User: The target is a cupin domain protein from Burkholderiales.

Target sequence: MTPEYKIQFEQMEWVEVGDGMRFKRFQQDELQLRLVEWDKAMVHPNWCLKGHIGYMVEGEVEIDIAGKVFNYKKGDVFVLPDGEAHKHRPKVLTEKAQFFAVEKVS

Starting nanobody, numbered sequentially along the chain: QVQLVESGGGLVQPGGSLRLSCVASGFTLSGDFVNWFRQAPGKEREFVAGVDMELGDKYYADSVKGRFTVSRDDAKNTVYLQMNSLKPEDTGVYYCKRIRLGTKDALWGQGTQVTVSS

Predicted structure:
Amino acid sequence: MTPEYKIQFEQMEWVEVGDGMRFKRFQQDELQLRLVEWDKAMVHPNWCLKGHIGYMVEGEVEIDIAGKVFNYKKGDVFVLPDGEAHKHRPKVLTEKAQFFAVEKVS
Amino acid sequence: QVQLVESGGGLVQPGGSLRLSCVASGFTLSGDFVNWFRQAPGKEREFVAGVDMELGDKYYADSVKGRFTVSRDDAKNTVYLQMNSLKPEDTGVYYCKRIRLGTKDALWGQGTQVTVSS
Repeated sequence: MTPEYKIQFEQMEWVEVGDGMRFKRFQQDELQLRLVEWDKAMVHPNWCLKGHIGYMVEGEVEIDIAGKVFNYKKGDVFVLPDGEAHKHRPKVLTEKAQFFAVEKVS
Repeated sequence: QVQLVESGGGLVQPGGSLRLSCVASGFTLSGDFVNWFRQAPGKEREFVAGVDMELGDKYYADSVKGRFTVSRDDAKNTVYLQMNSLKPEDTGVYYCKRIRLGTKDALWGQGTQVTVSS
């Protein structure tokens, strides 16, 4: 399969999933690329065990990682491996926060 | 012509169950996101549940977690919403919406009425 070298999120519809979250998603092979937007209505979700590598595009969030809290703002990168040892929960600190993420799909 | 058609709505007592169907015609649902939304009279349309038809990931609004289950039958080109333990607050018109992954191509169904009352 010929890969896509240029992905245009502006040519995609938002997938609304409620609870202050929406995203745009593109999958190529074993990876997915997401542009994710949270607003302040997003409440603390259950712990997430799925790994993410993400870049903060806008806004500011806290991420509780297995009991230790880290702050992320525009320009910061979060690196979260798969698994219980790296379980995490976000909290949005600004009216909106947006990040780009790369994730394994398998 | 492409379309989504919802069915399975009706009048049911609190605590009852219904199963909604969203059937696609003129295209195959693979490669799509399929979401259920609902709209009560005088209120904005709200997200209920959804499924990524490629990855199988499922999403639920907090208000319906544990009570509603989304499922699919690819042979029938259909997505279902099983609604259990129904409450009066679940009353509204239920719509399915599909978004073709990686595009601006979005399609809404016409909706099916669900009424929960004694």

Advisor: Every structure and every conclusion about binding here is computed rather than measured.

User: Suppose Leu55→Gln/Ala106→Asp were introduced into the binder. What would happen to its binding?

Advisor: It would probably weaken sharply. The binder's Leu55, in CDR2, rests against target Arg25, and Ala106, in CDR3, against target Glu13. The mutant has no reliable pose. Glutamine may make a poorer nonpolar contact, and aspartate could repel Glu13. The starting design remains the current lead.

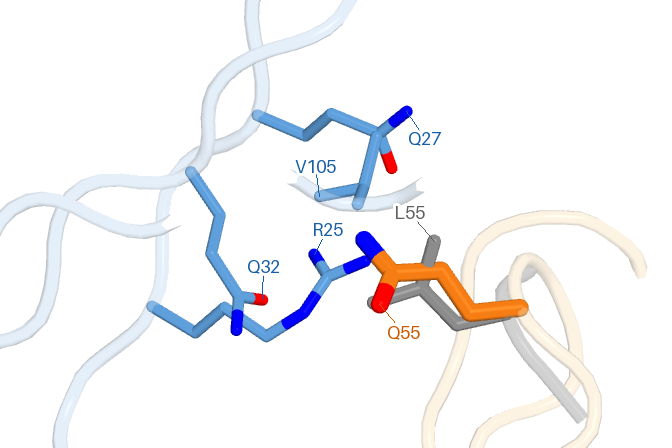
Leu55→Gln overlaid on the earlier pose near Arg25 and Val105, with the old side chain gray, the new one orange and target residues blue. Each close-up shows one of several predicted models, with close polar atoms joined by dashes; the text follows the consensus of the predictions, so the two can differ.

User: Up, down, or flat: binding after Asn35→Arg/Leu55→Ala?

Advisor: Far down, by prediction. The binder's Asn35, in CDR1, hydrogen-bonds to the backbone of target Glu16, and no convincing complex emerges for the mutant. Arginine may be too bulky there, while alanine would offer Arg25 less surface than leucine does.

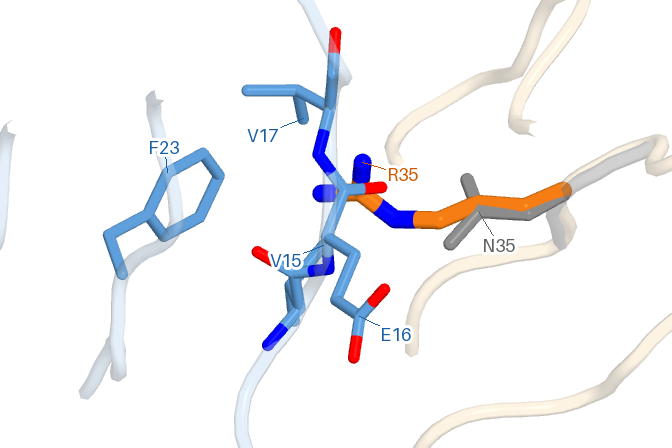
Asn35→Arg overlaid on the earlier pose near target Val15, Glu16 and Val17.

User: Does Leu55→Tyr/Ile99→Val gain or lose affinity compared with the current lead?

Advisor: It is predicted to lose a great deal, and its placement becomes uncertain. Tyrosine puts a broad ring where leucine meets target Arg25, and valine trims the CDR3 side chain lying on target Glu13 and Val15. The ring may fit poorly, but the two effects cannot be separated.

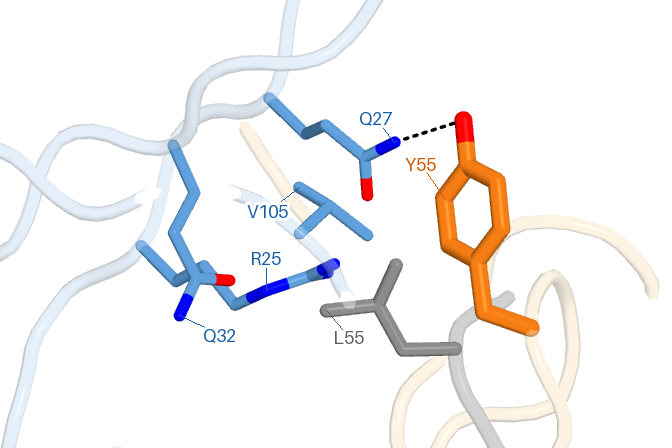
Leu55→Tyr near target Arg25, Gln27 and Val105.

User: I'm curious whether Leu55→Val/Lys104→Trp leaves the target bound more firmly.

Advisor: No, much less firmly in the model, which finds no dependable pose. The binder's Lys104 lies against target Gln11 and Met12 and forms a backbone-to-backbone hydrogen bond with Gln11. A rigid tryptophan might disturb that pairing, and valine may fall short of Arg25.

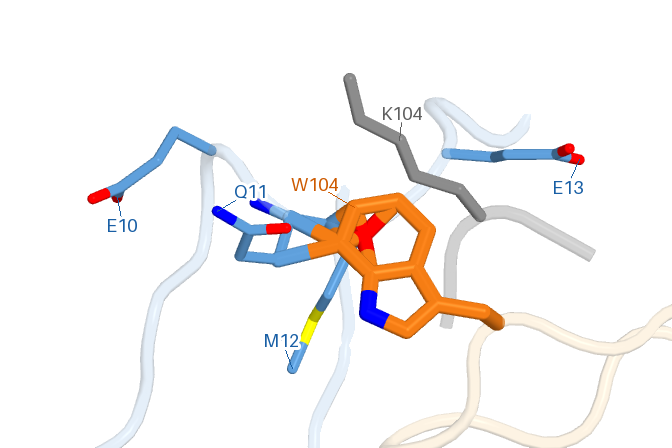
Lys104→Trp near target Gln11, Met12 and Glu13.

User: What would Glu54→Thr/Tyr59→Ile do to binding?

Advisor: It would likely weaken greatly. In the binder's CDR2, Glu54 forms a salt bridge with target Arg25, and Tyr59 covers target Val17 and Phe23. The mutant cannot be placed with confidence. Threonine probably lacks the reach for Arg25, and isoleucine gives up a flat aromatic surface.

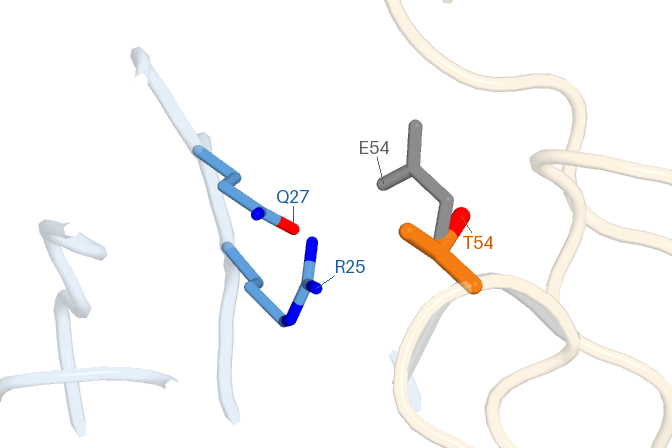
Glu54→Thr overlaid on the earlier pose near target Arg25 and Gln27.

User: Up, down, or flat after Asp32→Ser/Asn35→Gly?

Advisor: Far up, by prediction, making this the current lead. Binder position 32 has no lasting target contact before or after, and Gly35 gives up the hydrogen bond to Glu16. Elsewhere, framework Asp62 gains packing against target Asp19. These contacts hardly explain so large a gain. Removing a side chain may let the binder settle differently, or shedding a negative charge may suit this acidic stretch of target.

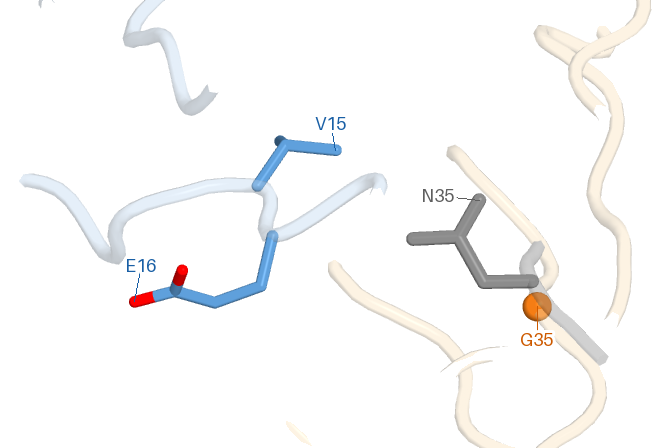
Asn35→Gly near target Val15 and Glu16.

User: Does Glu54→Ser/Gly102→Leu gain or lose affinity?

Advisor: It loses heavily in the prediction, with no credible pose. Serine removes the salt bridge to target Arg25. The binder's Gly102, in CDR3, only grazes target Gln11, Met12 and Arg25, but the loop may need its small size or its backbone freedom.

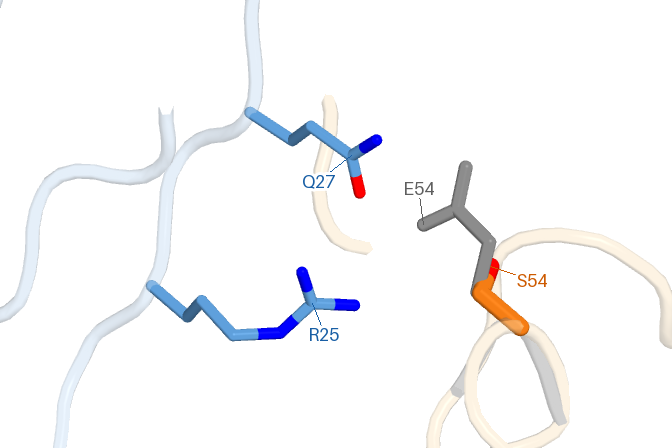
Glu54→Ser overlaid on the earlier pose near target Arg25 and Gln27.

User: Would Ser32→Asp/Leu101→Pro/Ala106→Ser hold the target more firmly?

Advisor: No, far less firmly, as modelled, and the pose is unresolved. In the current lead, Ser32 stays off the target, Leu101 just brushes target Val15 and Arg25, and Ala106 meets Glu13. Proline could distort CDR3, though the restored negative charge or the polar serine may also contribute.

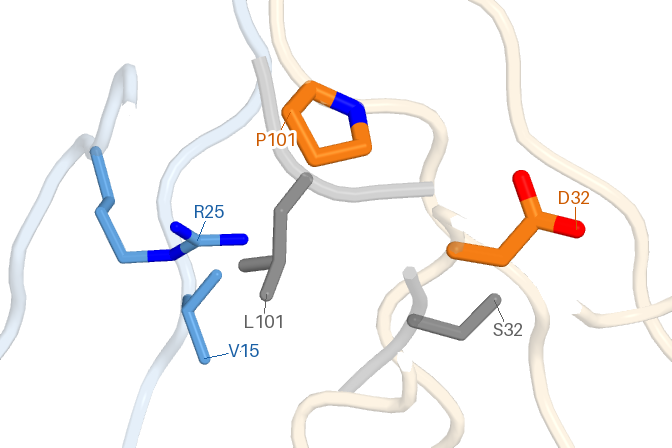
Leu101→Pro and Ser32→Asp, with target Val15 and Arg25.

User: Suppose we introduce Phe33→Val/Glu54→Gln/Ile99→Thr. What happens?

Advisor: Binding would probably weaken. The binder's Phe33, in CDR1, spans target Val15 and Val17, whereas valine reaches only Val15. Thr99 keeps Val15 but loses Glu13, and Gln54 replaces the Arg25 salt bridge with a hydrogen bond. Framework Phe37 gains contact with target Glu16, but thinner nonpolar coverage of this strand plausibly outweighs that.

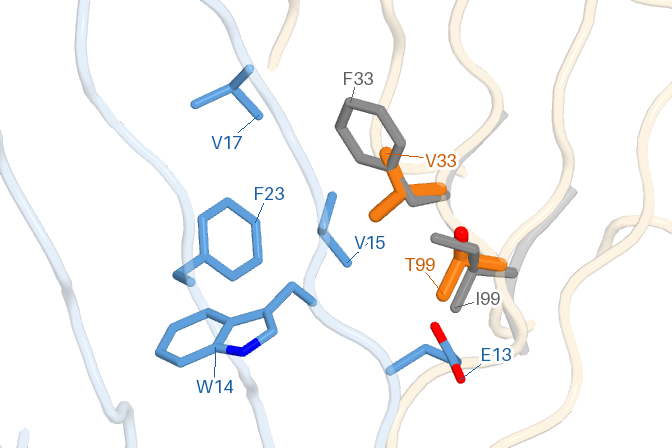
Ile99→Thr and Phe33→Val near target Glu13, Val15 and Val17.

User: Up, down, or flat after Phe33→Glu/Leu101→Lys?

Advisor: Steeply down, by prediction, without a trustworthy pose. Glutamate puts a charge where the binder's ring covers target Val15 and Val17. Lysine puts another beside Val15 and the positive Arg25. Burying either would probably be costly.

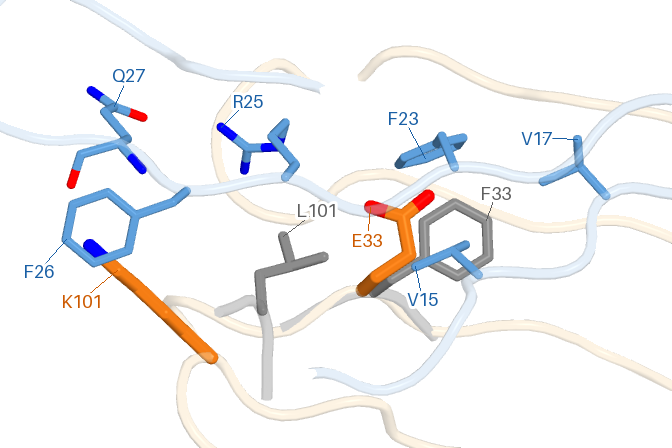
Phe33→Glu and Leu101→Lys overlaid on the earlier pose near target Val15, Val17 and Arg25.

User: Is affinity gained or lost with Leu55→Ala/Tyr59→Asn/Gly102→Pro?

Advisor: A large loss is expected, and the binder finds no clear placement. In the current lead, Leu55 contacts target Arg25 and Val105, and Tyr59 contacts Val17 and Phe23. Both replacements offer less nonpolar surface, while proline restricts the backbone at the lightly touching Gly102.

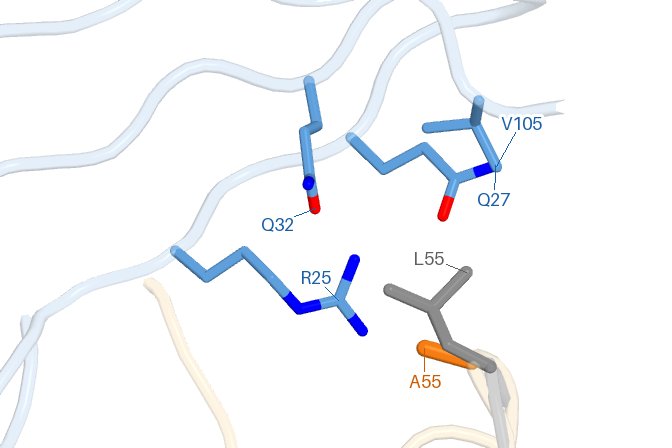
Leu55→Ala overlaid on the earlier pose near target Arg25 and Val105.

User: Does Glu54→Thr/Gly102→Pro leave the target more firmly bound?

Advisor: No, the prediction is much weaker binding and no settled pose. Threonine forfeits the salt bridge to target Arg25, and proline stiffens the binder loop beside Gln11 and Met12. Both have appeared in earlier poor mutants, but never alone.

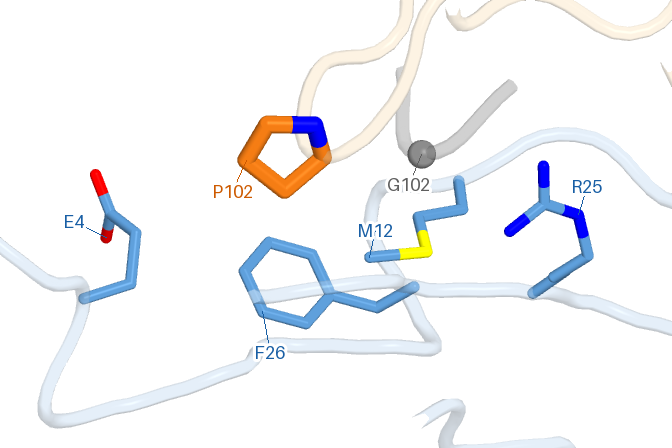
Gly102→Pro near target Met12, Arg25 and Phe26.

User: What would happen with Leu55→Ile/Leu101→Trp?

Advisor: Binding would likely improve, and this becomes the current lead. Ile55 keeps leucine's contacts with target Arg25 and Val105. Where Leu101 only skims Val15 and Arg25, Trp101 lies against both and reaches Phe23. A broad aromatic ring suits nonpolar neighbours and an arginine, so tryptophan is the likelier source of the gain, although it is not tested alone.

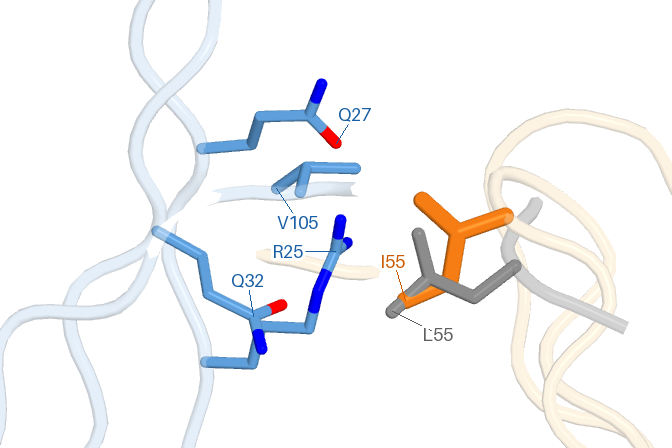
Leu55→Ile near target Arg25, Gln27 and Val105.

User: Up, down, or flat after Ile99→Asp/Gly102→Arg?

Advisor: Far down in the model, with no reliable complex. Aspartate replaces the binder's nonpolar contact on target Glu13 and Val15 with a charge that could repel Glu13. Arginine adds bulk and positive charge where glycine passes close to target Arg25.

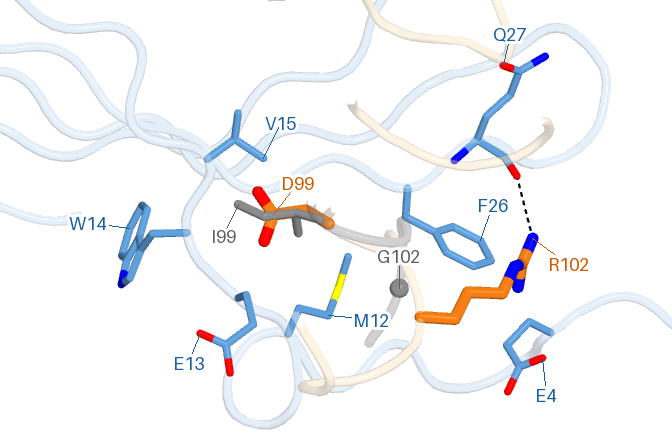
Gly102→Arg and Ile99→Asp near target Met12, Glu13 and Val15.

User: Does Glu54→Gln/Ile99→Val/Arg100→Lys gain or lose affinity?

Advisor: It gains predicted affinity and takes over as the current lead. Gln54 trades the salt bridge for a hydrogen bond to target Arg25 and adds packing on Gln27. Val99 retains Glu13 and Val15, and binder position 100 has no steady contact either way. The Gln27 contact may help, but no single substitution can be credited. Gln54 and Val99 each appear in an earlier losing mutant, so those losses may come from their companions.

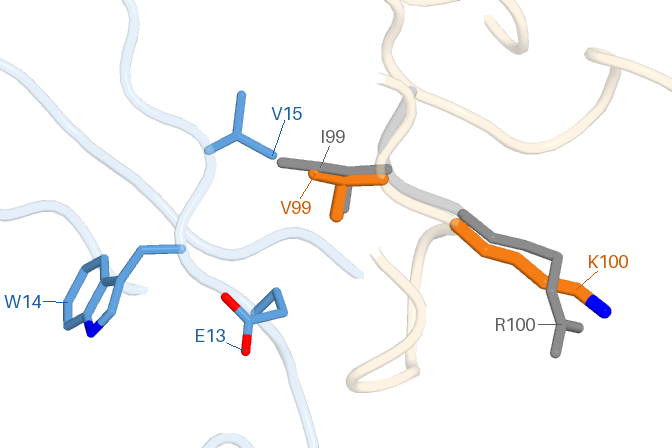
Ile99→Val and Arg100→Lys, with target Glu13, Trp14 and Val15.

User: I'm curious whether Phe33→Val/Gln54→Ser binds more firmly.

Advisor: No, far less firmly, by prediction. Val33 keeps target Val15 but loses Val17. Ser54 loses the hydrogen bond and hardly reaches Arg25 or Gln27. Framework Phe47 picks up target Glu16, apparently too little to offset shortening both side chains.

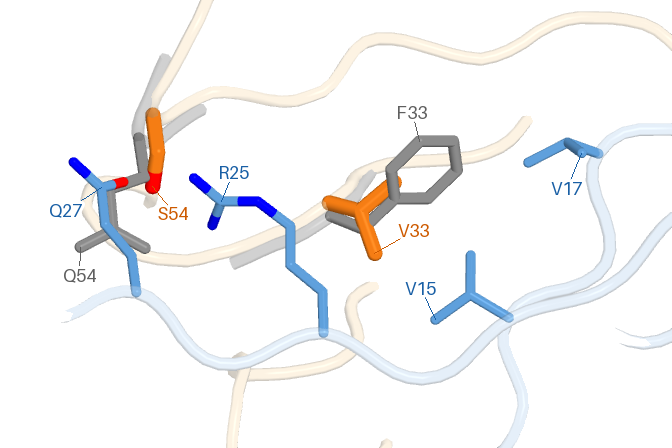
Gln54→Ser and Phe33→Val near target Val15, Val17, Arg25 and Gln27.

User: Suppose Val99→Ile/Gly102→Phe/Lys104→His were introduced. What then?

Advisor: Binding would probably fall sharply, with the pose left uncertain. Isoleucine sits on target Glu13 and Val15 in earlier leads, so it is the least suspect. Phenylalanine may crowd the space at Gly102, and histidine could upset Lys104's packing and backbone pairing at target Gln11 and Met12.

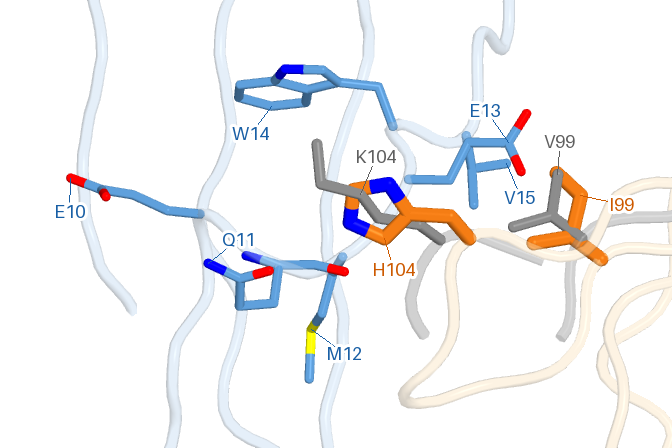
Lys104→His and Val99→Ile near target Gln11, Met12, Glu13 and Val15.

User: Up, down, or flat after Phe33→Lys/Ile55→Val/Tyr59→Pro?

Advisor: Well down, with a large predicted loss and no convincing pose. The binder loses the rings covering target Val15, Val17 and Phe23, and has less to offer Arg25 and Val105. Proline may also disrupt the binder's strand at position 59.

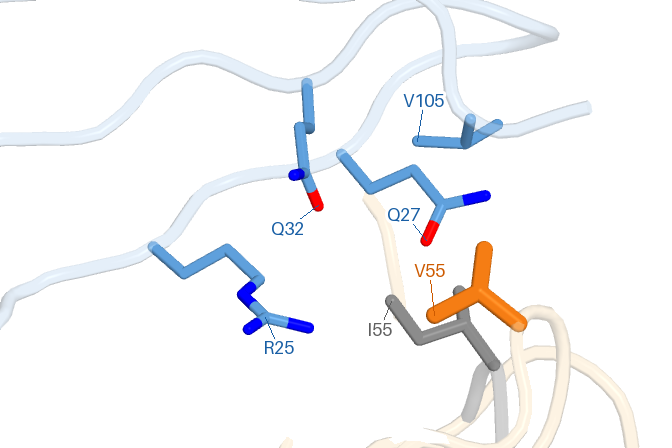
Ile55→Val near target Arg25, Gln27 and Val105.

User: Does Gln54→Glu/Trp101→Pro gain or lose affinity?

Advisor: It loses a great deal of predicted affinity. Glu54 restores the salt bridge to target Arg25 but drops the Gln27 contact. Pro101 leaves Val15 and Phe23 and only grazes Arg25, while Phe47 gains Glu16. Since glutamate works in earlier leads, replacing the tryptophan is probably the larger cost.

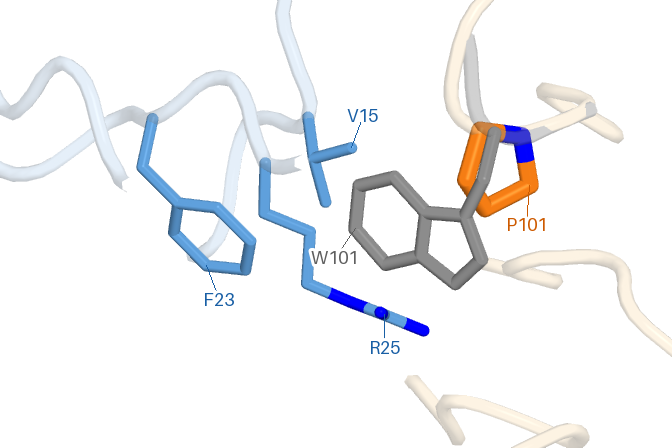
Trp101→Pro near target Val15, Phe23 and Arg25.

User: Which design comes out best overall?

Advisor: The one carrying Asp32→Ser/Asn35→Gly/Glu54→Gln/Leu55→Ile/Ile99→Val/Arg100→Lys/Leu101→Trp. It is predicted to bind far better than the start, with a confidently modelled interface.

Its sequence is: QVQLVESGGGLVQPGGSLRLSCVASGFTLSGSFVGWFRQAPGKEREFVAGVDMQIGDKYYADSVKGRFTVSRDDAKNTVYLQMNSLKPEDTGVYYCKRVKWGTKDALWGQGTQVTVSS

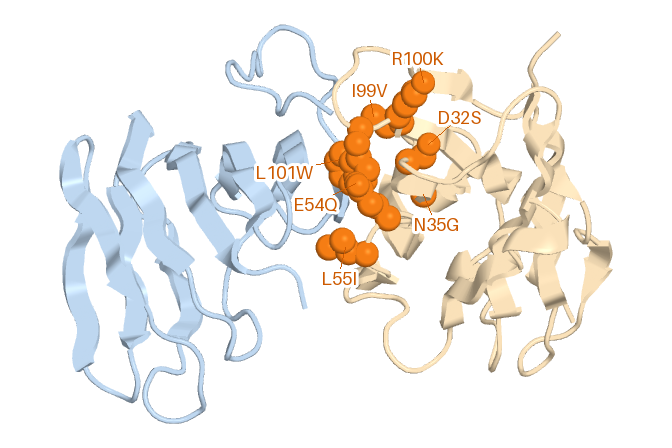
The final complex, with the target pale blue, the binder pale orange and side chains that differ from the start as orange spheres.

User: What does this target want from a binder?

Advisor: The predictions favor broad nonpolar coverage of target Val15, Val17 and Phe23 by the binder's aromatic Phe33, Tyr59 and Trp101, supported by Phe47 and by valine or isoleucine at 99. Around target Arg25, they favor Asp52's salt bridge, a long polar glutamine or glutamate at 54, and isoleucine or leucine at 55, which also meets Val105. The binder's Thr103 and Lys104 pair their backbones with target Glu13 and Gln11, and Asp62 hydrogen-bonds to Asp19 through backbone despite their like charges. Serine at 32 and glycine at 35 are favored as a pair, for unclear reasons.

The predictions disfavor mutants that put charges on the nonpolar patch, shorten 33, 54 or 55, replace Tyr59 or Gly102, or place proline in CDR3. Every mutant combines substitutions, so these preferences for individual positions remain inferences.